The target is the *Caenorhabditis* N-terminal methionine N(alpha)-acetyltransferase NatE.

Target sequence: MEEKEVSGDEQLQLQLEPVTAENLKTVRTLVASIFPVSYSDKFYQECLENDLVGVIVKNGEAIAIVAVKPENFESGLVLYIRSFGVHPRHRESGIGSFLMNFVEQKCKSLNLVNAMLHVQTSNKKAIKFYKNRGFIITSTVPKYYQRCEPPDAYIMWKSIL

Starting minibinder sequence: MTEEELKKLAKKNKSYYVIAEDEDGNILVFRASSLEQLFKQAKFIIKFLKENGDKFYKIIIIR

The predicted pose of the binder on its target:
């Protein structure tokens, strides 16, 4: 591991920062490298304009991102996780739990009770990560990721009270 | 979370809570601000519980 293991106190020194003009290029690079789908220029413009996204930048390089959005789902409002990822070189350092705390804090501050996401059915590491943090698989959406193999997604759901 | 805590939350938010608990202690919650909103969500909630009913053994509604 390239950096020290983060303890509870040292994890509090990791900081999520907003997406800014200064870090946008490295944020775009991170997203392109870790997600199977392209994100639009509109997504990045929204990141510059709101507080629903956090990134971790280390040595000038974005290494983690979380982005959320309130969405209406089946006549109820949920916090949809648009983007959640950690660069492969940093995945075993506790950063994923730090990003999940952002999701839970936003759920509470926006007075929402449920967080929801889609995940490719073959992404066993991500599924295990979410299950370990209290998400459950609630349904399968066939052909959700039309440019991927397999294209199917699970919907995963967690209630945050 | 205790039933008393849930009742307090429902009263604070003037909301109905439909709460399902699984065998591992995970809780799923559906919140609605009115009976009308609850009924609009009912199709989804019923479908969800049918598809996941083996996981959930306790379902309560609190206002």
């Amino acid at each position: 591991m390239e950096e020290k293991e983060v303890s509870g106190d040292e994890q509090l020194q990791l900081q999520l920062e907003p997406v800014t003009a200064e870090n946008l290029k490295t944020v775009r690079t991170l997203v392109a490298s870790i997600f199977p789908v392209s994100y639009s220029d509109k997504f990045y413009q929204e990141c510059l304009e709101n507080d629903l996204v956090g990134v971790i930048v280390k040595n000038g390089e974005a290494i983690a991102i979380v982005a959320v959005k309130p969405e209406n789902f089946e006549s109820g409002l949920v916090l949809y996780i648009r983007s959640f990822g950690v660069h492969p070189r940093h995945r075993e350092s506790g950063i994923g739990s730090f990003l999940m705390n952002f999701v839970e804090q936003k759920c509470k501050s926006l007075n929402l009770v449920n967080a929801m996401l889609h995940v490719q059915t073959s992404n066993k590491k991500a599924i295990k990560f979410y299950k370990n943090r209290g998400f459950i698989i609630t349904s399968t959406v066939p052909k959700y990721y039309q440019r991927c193999e397999p294209p199917d997604a699970y919907i995963m759901w967690k209630s945050i009270l | 979370m205790t039933e008393e805590e849930l009742k307090k939350l429902a009263k604070k938010n003037k909301s109905y809570y439909v709460i399902a608990e699984d065998e591992d202690g995970n809780i799923l919650v559906f919140r609605a601000s009115s009976l009308e909103q609850l009924f609009k969500q009912a199709k989804f909630i019923i479908k969800f519980l049918k598809e996941n009913g083996d996981k959930f053994y306790k379902i309560i509604i609190i206002r």

All structures and binding changes described here are computed predictions, not experimental observations.

## Trial 1: Ile27, Arg31 and Asp54

The binder takes three swaps: Ile27 to Leu, Arg31 to Ile and Asp54 to Val. On its second strand, Ile27 grazes target Ser159, while Arg31 hydrogen-bonds to target Asn111 and lies against it and Val113. Asp54, in a loop, has no steady contact.

The predicted effect on binding, judged against the starting design, is a reduction. No reliable bound pose emerges, and the swaps cannot be judged separately. The starting design remains the current lead.

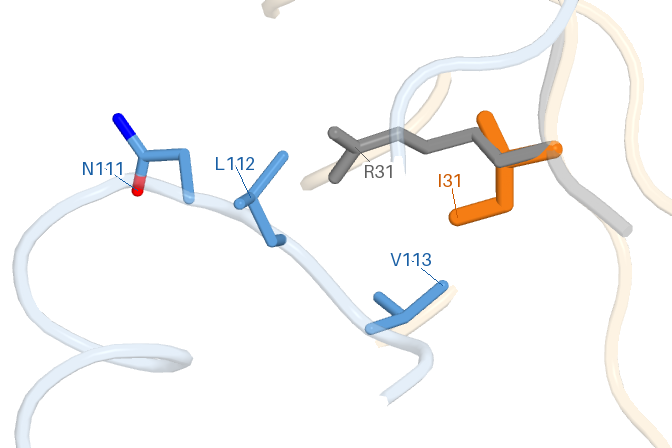
Binder Arg31 (gray) to Ile (orange), with target Asn111, Leu112 and Val113 in blue. Each close-up shows one of several predicted models, with close polar atoms joined by dashes; the text goes by what most predictions agree on, which may be fewer bonds.

## Trial 2: Glu51

Binder Glu51, a loop residue brushing target Thr138 and Ser139, becomes Lys. Swap it in and the design ends up a stronger predicted binder, becoming the current lead.

Lys51 only grazes target Ile137. Reversing the charge may suit the local electrostatics, but such faint contact does not explain the gain.

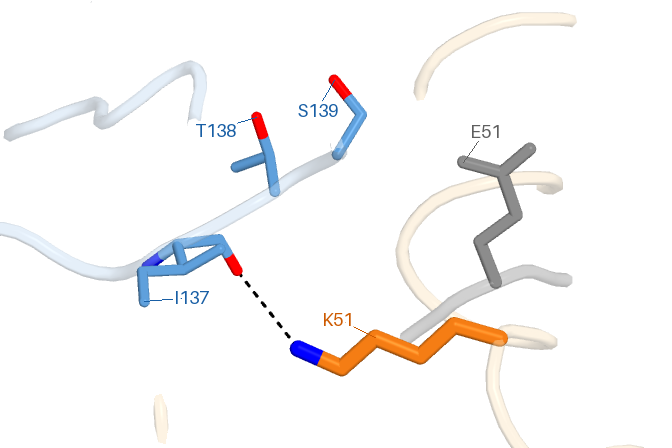
Glu51 to Lys, with target Ile137, Thr138 and Ser139.

## Trial 3: Asp22

Asp22, on the binder's first strand and without a steady target partner, becomes Ala. The short version: likely much worse binding, so Asp stays.

The variant cannot be placed confidently on the target. Perhaps the carboxylate supports the binder's own fold through polar interactions that Ala cannot make.

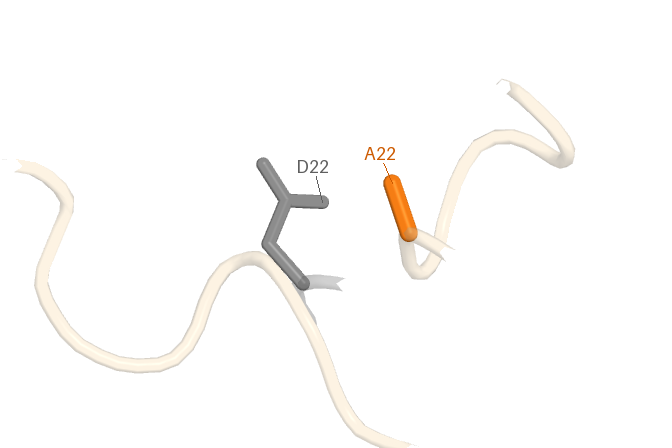
Asp22 to Ala, with no target residue close enough to show.

## Trial 4: Ile27

Binder Ile27, now without lasting target contact, becomes Leu. The computed effect on binding, judged against the current lead, is a reduction, and Ile stays.

There is no dependable pose to inspect. Side chains that branch at the beta carbon, as Ile does, favor strands, so Leu may make the second strand less stable.

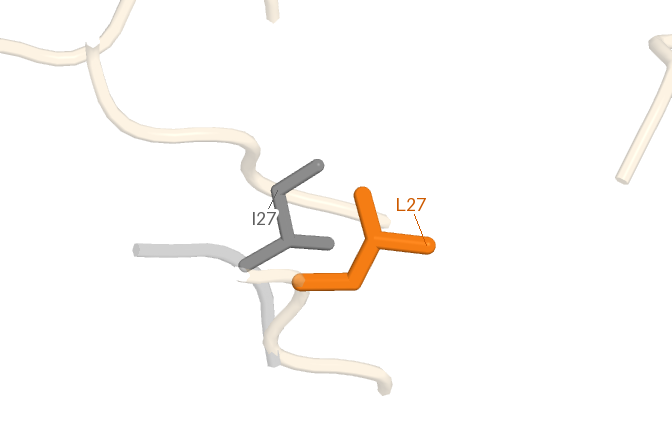
Ile27 to Leu, with no target residue in drawing range.

## Trial 5: Leu28

Binder Leu28, which reaches from the second strand to target Ile136 and Trp157, becomes Met. Swap it in and the design ends up a weaker predicted binder, so Leu stays.

The new contacts are uncertain. Both residues are hydrophobic, but compact, branched Leu plausibly fits this nonpolar patch better than flexible Met.

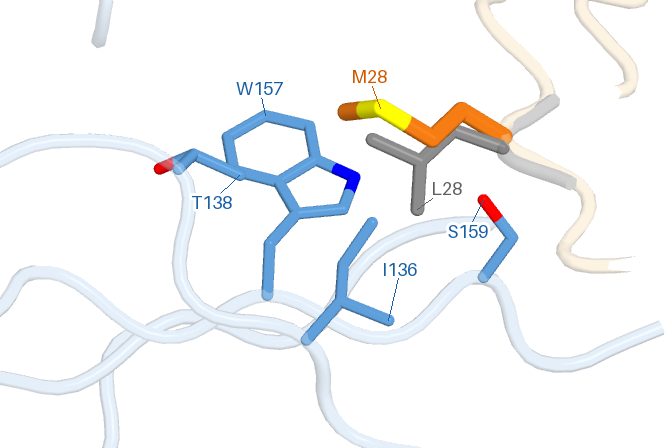
Leu28 to Met, with target Ile136, Thr138, Trp157 and Ser159.

## Trial 6: Gln41 and Phe48

The binder's second helix takes Gln41 to Thr and Phe48 to His. Gln41 rests on target Gly76, and Phe48 on target Ile136 and Thr138. The short version: likely better binding, and both swaps join the current lead.

Thr41 skims target Glu74 and Ser75, while His48 skims Glu74, Thr138 and Ser139. The binder shifts, bringing its Phe30 and Phe44 against target Ser75 and its Leu49 against Thr138. Its Val29 stops packing against target Ser159, and its Lys40 leaves Ser75. Smaller side chains may allow better seating, though neither swap can be credited alone.

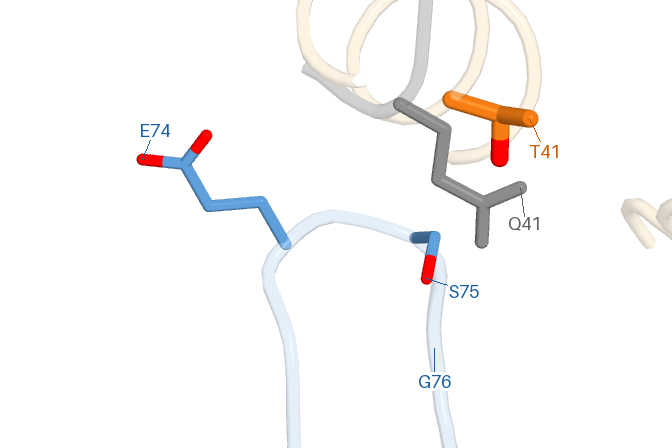
Gln41 to Thr, with target Glu74, Ser75 and Gly76.

## Trial 7: Phe44, His48 and Leu49

The binder swaps are Phe44 to Arg, His48 to Leu and Leu49 to His. Phe44 lies against target Glu74, Ser75 and Trp157, His48 has only its glancing contacts, and Leu49 meets target Thr138. The predicted effect on binding is a large reduction, and all are discarded.

No convincing pose results. Putting charged or polar groups at positions 44 and 49 probably costs hydrophobic packing, although Leu48 may also contribute.

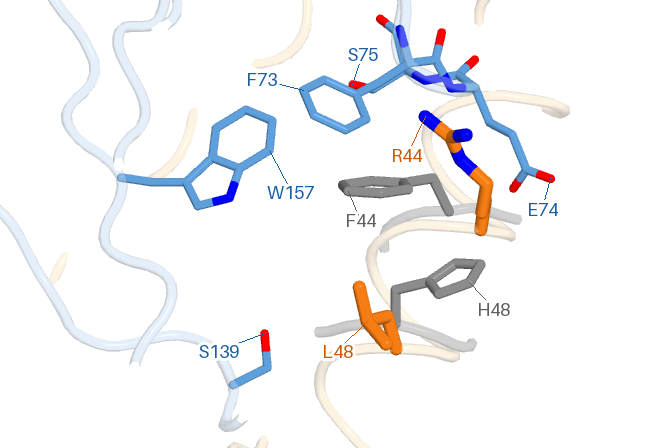
Phe44 to Arg and His48 to Leu, overlaid on the earlier pose, with target Phe73, Glu74, Ser75, Ser139 and Trp157.

## Trial 8: Ile45

Ile45, in the binder's second helix with no steady target contact, becomes Leu. Swap it in and predicted binding ends up weaker, so Ile stays.

Leu45 also stays off the target, but binder Leu49 loses its packing against target Thr138. The shape of residue 45 may help position neighbors that do make contact.

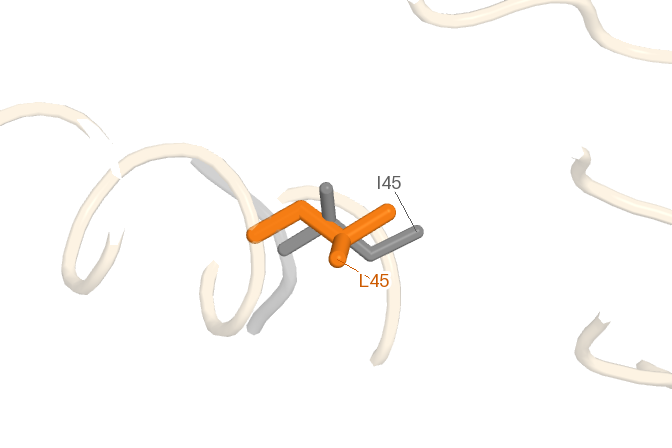
Ile45 to Leu, with no target residue near enough to draw.

## Trial 9: Asn26, Val29 and Leu49

The binder takes Asn26 to Val, Val29 to Asn and Leu49 to Val. Asn26 contacts target Ile136, and Leu49 target Thr138. Val29 forms backbone hydrogen bonds with target Asn114 and Ser159 and leans on Leu161. The short version: likely far worse binding, and nothing is kept.

The pose is unresolved. Polar Asn, a poor strand former, may unsettle the backbone bonds at 29, and Val may be too short at 49. Neither cause is isolated.

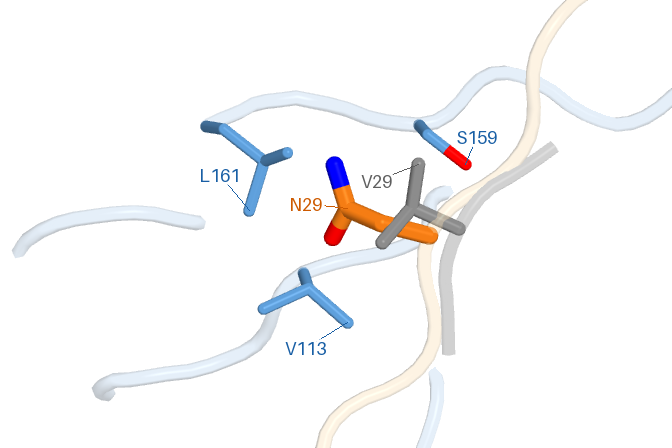
Val29 to Asn, overlaid on the earlier pose, with target Val113, Ser159 and Leu161.

## Trial 10: Asp54

Binder Asp54, a loop residue with no persistent target contact, becomes Val. The modelled effect on binding, judged against the current lead, is a large reduction, so Asp stays.

No trustworthy pose is available. Asp often stabilizes turns, which Val may distort. This swap, like Ile27 to Leu, could have contributed to the loss in trial 1.

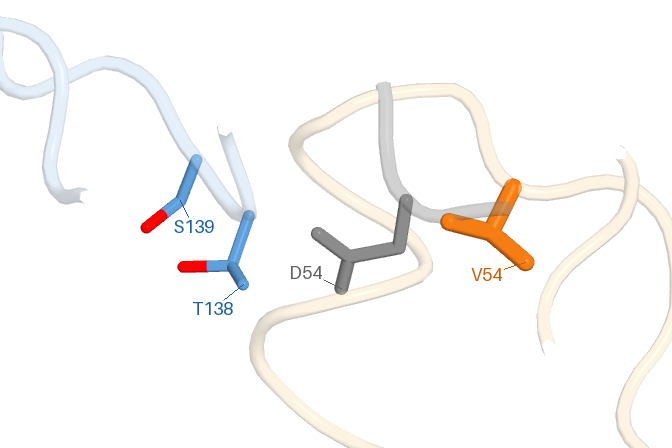
Asp54 to Val, overlaid on the earlier pose, with target Thr138 and Ser139.

## Trial 11: Leu49

Leu49, touching target Thr138 from the loop after the binder's second helix, becomes Phe. Swap it in and the design ends up a stronger predicted binder, taking over as the current lead.

Phe49 keeps target Thr138 and also reaches Trp157. The larger aromatic ring apparently spans a gap that Leu cannot, covering more nonpolar surface.

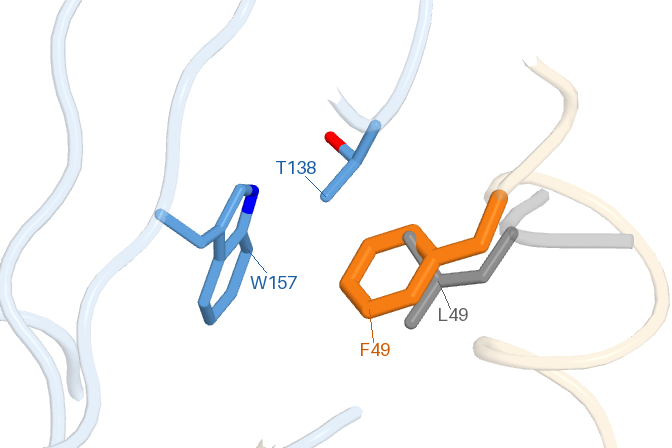
Leu49 to Phe, with target Thr138 and Trp157.

## Trial 12: Val29, Arg31 and His48

The binder swaps are Val29 to Thr, Arg31 to Ile and His48 to Thr. Val29 bonds to target Asn114 and Ser159 and touches Leu161. Arg31 engages target Asn111 and Val113, and His48 grazes target Thr138 and Ser139. The short version: likely much worse binding, so the current lead stands.

Thr29 preserves Val's contacts, Ile31 keeps only target Val113, and Thr48 settles against target Thr138. Binder Phe49 loses Thr138, and binder Thr41 loses packing against target Ser75. Thr48 may displace the Phe49 ring, or the Thr29 hydroxyl may suit nonpolar Leu161 poorly.

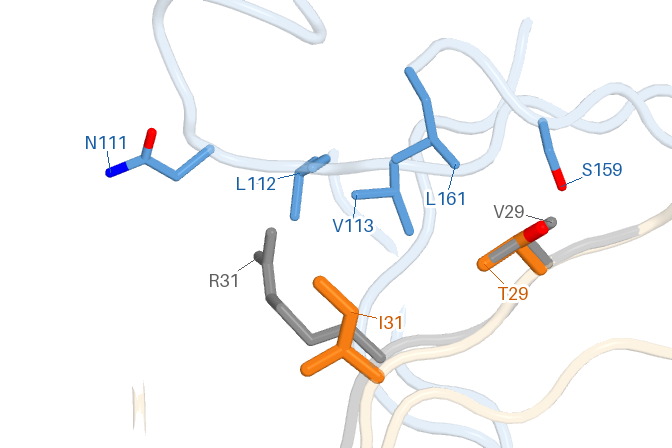
Val29 to Thr and Arg31 to Ile, with target Asn111, Leu112, Val113, Ser159 and Leu161.

## Trial 13: Glu3, Arg31 and Ile62

The binder takes Glu3 to Ile in its first helix, Arg31 to Ile, and Ile62 to Leu in its third strand. Only Arg31 contacts the target, at Asn111 and Val113. The predicted effect on binding is an improvement, and all three enter the current lead.

Ile31 retains target Val113 without the Asn111 hydrogen bonds, while Ile3 and Leu62 stay off the target. Binder Tyr57 gains a hydrogen bond to the backbone of target Ile137. The credit cannot be assigned, but the Asn111 bonds look dispensable, which points toward one or both threonines as the problem in trial 12.

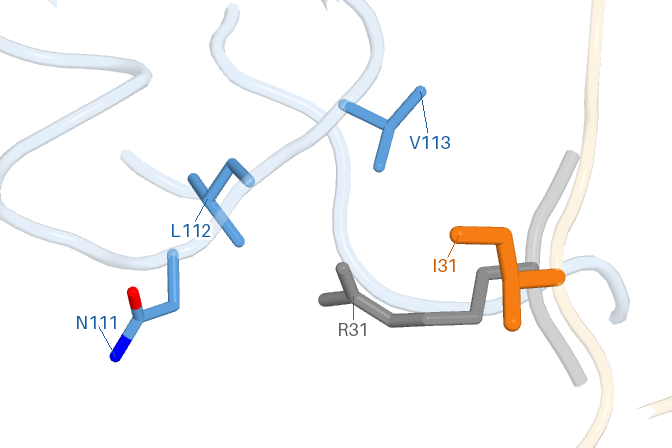
Arg31 to Ile, with target Asn111, Leu112 and Val113.

## Trial 14: Phe39, Ala42 and Lys55

The swaps are Phe39 to Lys and Ala42 to Lys in the binder's second helix, plus Lys55 to Pro in a loop. None of the old residues steadily touches the target. Swap these in and predicted binding ends up stronger, so all are carried forward.

The new residues make no steady contact either. Binder Phe56 gains packing against target Thr138, while binder Tyr57 loses its bond to Ile137. Proline may stiffen the loop, and the lysines may improve the charge balance, but the contacts leave the cause open.

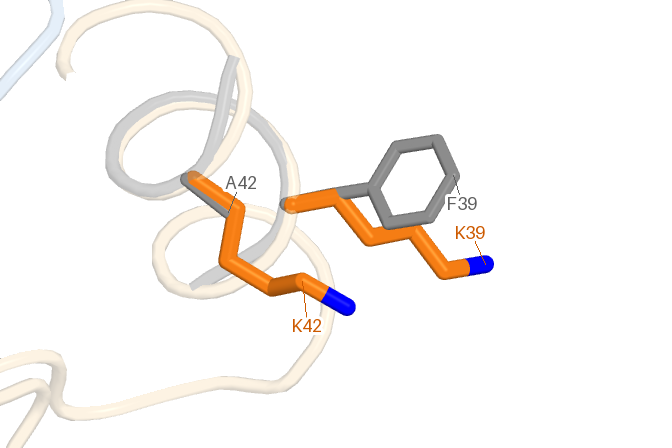
Phe39 to Lys and Ala42 to Lys, with no target residue close enough to show.

## Trial 15: Asp22, Gln37 and Ile61

The binder takes Asp22 to Ala, Gln37 to Glu and Ile61 to Lys. Asp22 now grazes target Ile136, Gln37 in the second helix hydrogen-bonds to the backbone of target Glu74, and third-strand Ile61 has no steady contact. The short version: likely far worse binding, and none is kept.

Glu37 loses the bond, perhaps because it lacks Gln's amide donor and is repelled by Glu74. Binder Ala22 packs against Ile136, and binder Phe44 and His48 gain packing and a hydrogen bond, respectively, with Glu74. Added contacts evidently need not improve a design. Ala22 is also suspect, given trial 3.

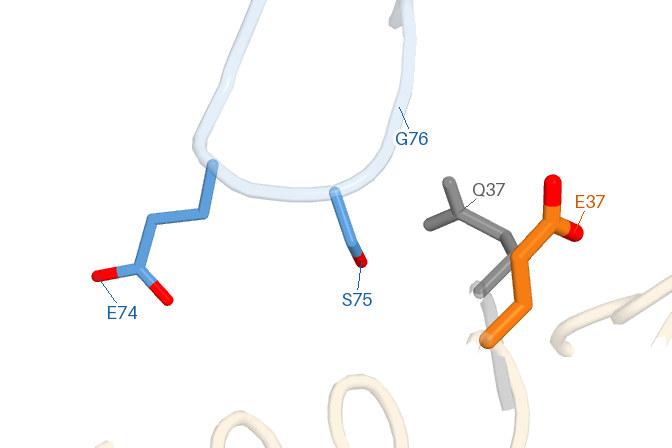
Gln37 to Glu, with target Glu74, Ser75 and Gly76.

## Trial 16: Phe49

Binder Phe49, lying against target Thr138 and Trp157, returns to Leu. The computed effect on binding, judged against the current lead, is a large reduction, so Phe stays.

Leu49 keeps Thr138 but misses Trp157. This mirrors trial 11 and strengthens the inference that reaching the tryptophan matters.

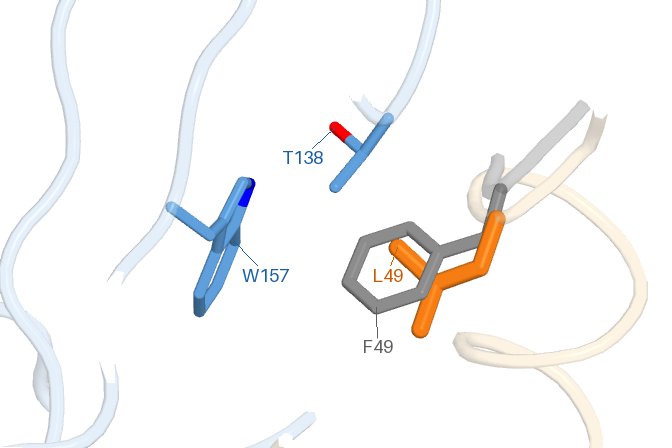
Phe49 to Leu, with target Thr138 and Trp157.

## Trial 17: Gln37, Ile45 and His48

The binder's second helix takes Gln37 to Lys, Ile45 to Leu and His48 to Lys. Gln37 bonds to the backbone of target Glu74, Ile45 has no steady contact, and His48 brushes target Thr138 and Ser139. Swap these in and the design ends up a much weaker predicted binder, so all are dropped.

Its placement is uncertain. Leu45 is already unfavorable alone, and losing the Gln37 bond may add to the cost.

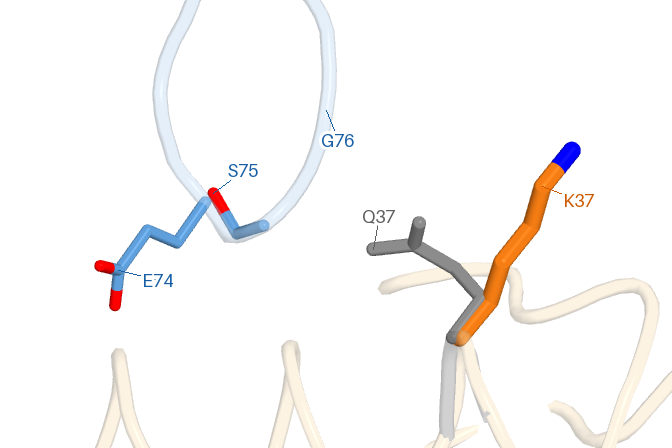
Gln37 to Lys, overlaid on the earlier pose, with target Glu74, Ser75 and Gly76.

## What the target favors

The best design comes from trial 14 and is predicted to bind far better than the start, with a confidently modelled interface. It carries Glu3 to Ile, Arg31 to Ile, Phe39 to Lys, Gln41 to Thr, Ala42 to Lys, Phe48 to His, Leu49 to Phe, Glu51 to Lys, Lys55 to Pro and Ile62 to Leu.

Final sequence: MTIEELKKLAKKNKSYYVIAEDEDGNILVFIASSLEQLKKTKKFIIKHFKKNGDPFYKIIILR

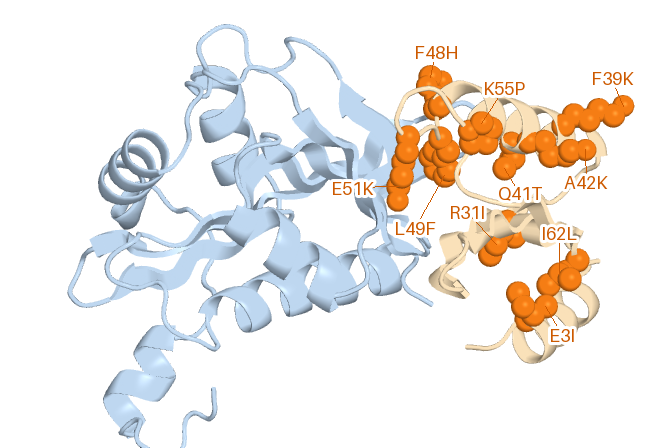
The final complex, with the target pale blue, the binder pale orange and side chains that differ from the start as orange spheres.

The predictions favor a hydrophobic cluster around target Trp157, built from binder Leu28, Phe30, Phe44 and Phe49. The clearest preferences are Phe over Leu at 49 and Leu over Met at 28.

Backbone hydrogen bonds frame this cluster, joining binder Val29 to target Asn114 and Ser159, and binder Lys50 to target Thr138. The favored binder also has nonpolar Val29 against target Leu161, Ile31 against Val113, Lys rather than Glu at 51 beside Ile137, and the neutral amide of Gln37 at the Glu74 backbone.

The predictions disfavor polar replacements at binder positions 29, 44 and 49 and either charge at 37, though that evidence comes from combined swaps. They also favor keeping binder Asp22, Ile27, Ile45 and Asp54, which make little target contact but may hold the binding surface in shape.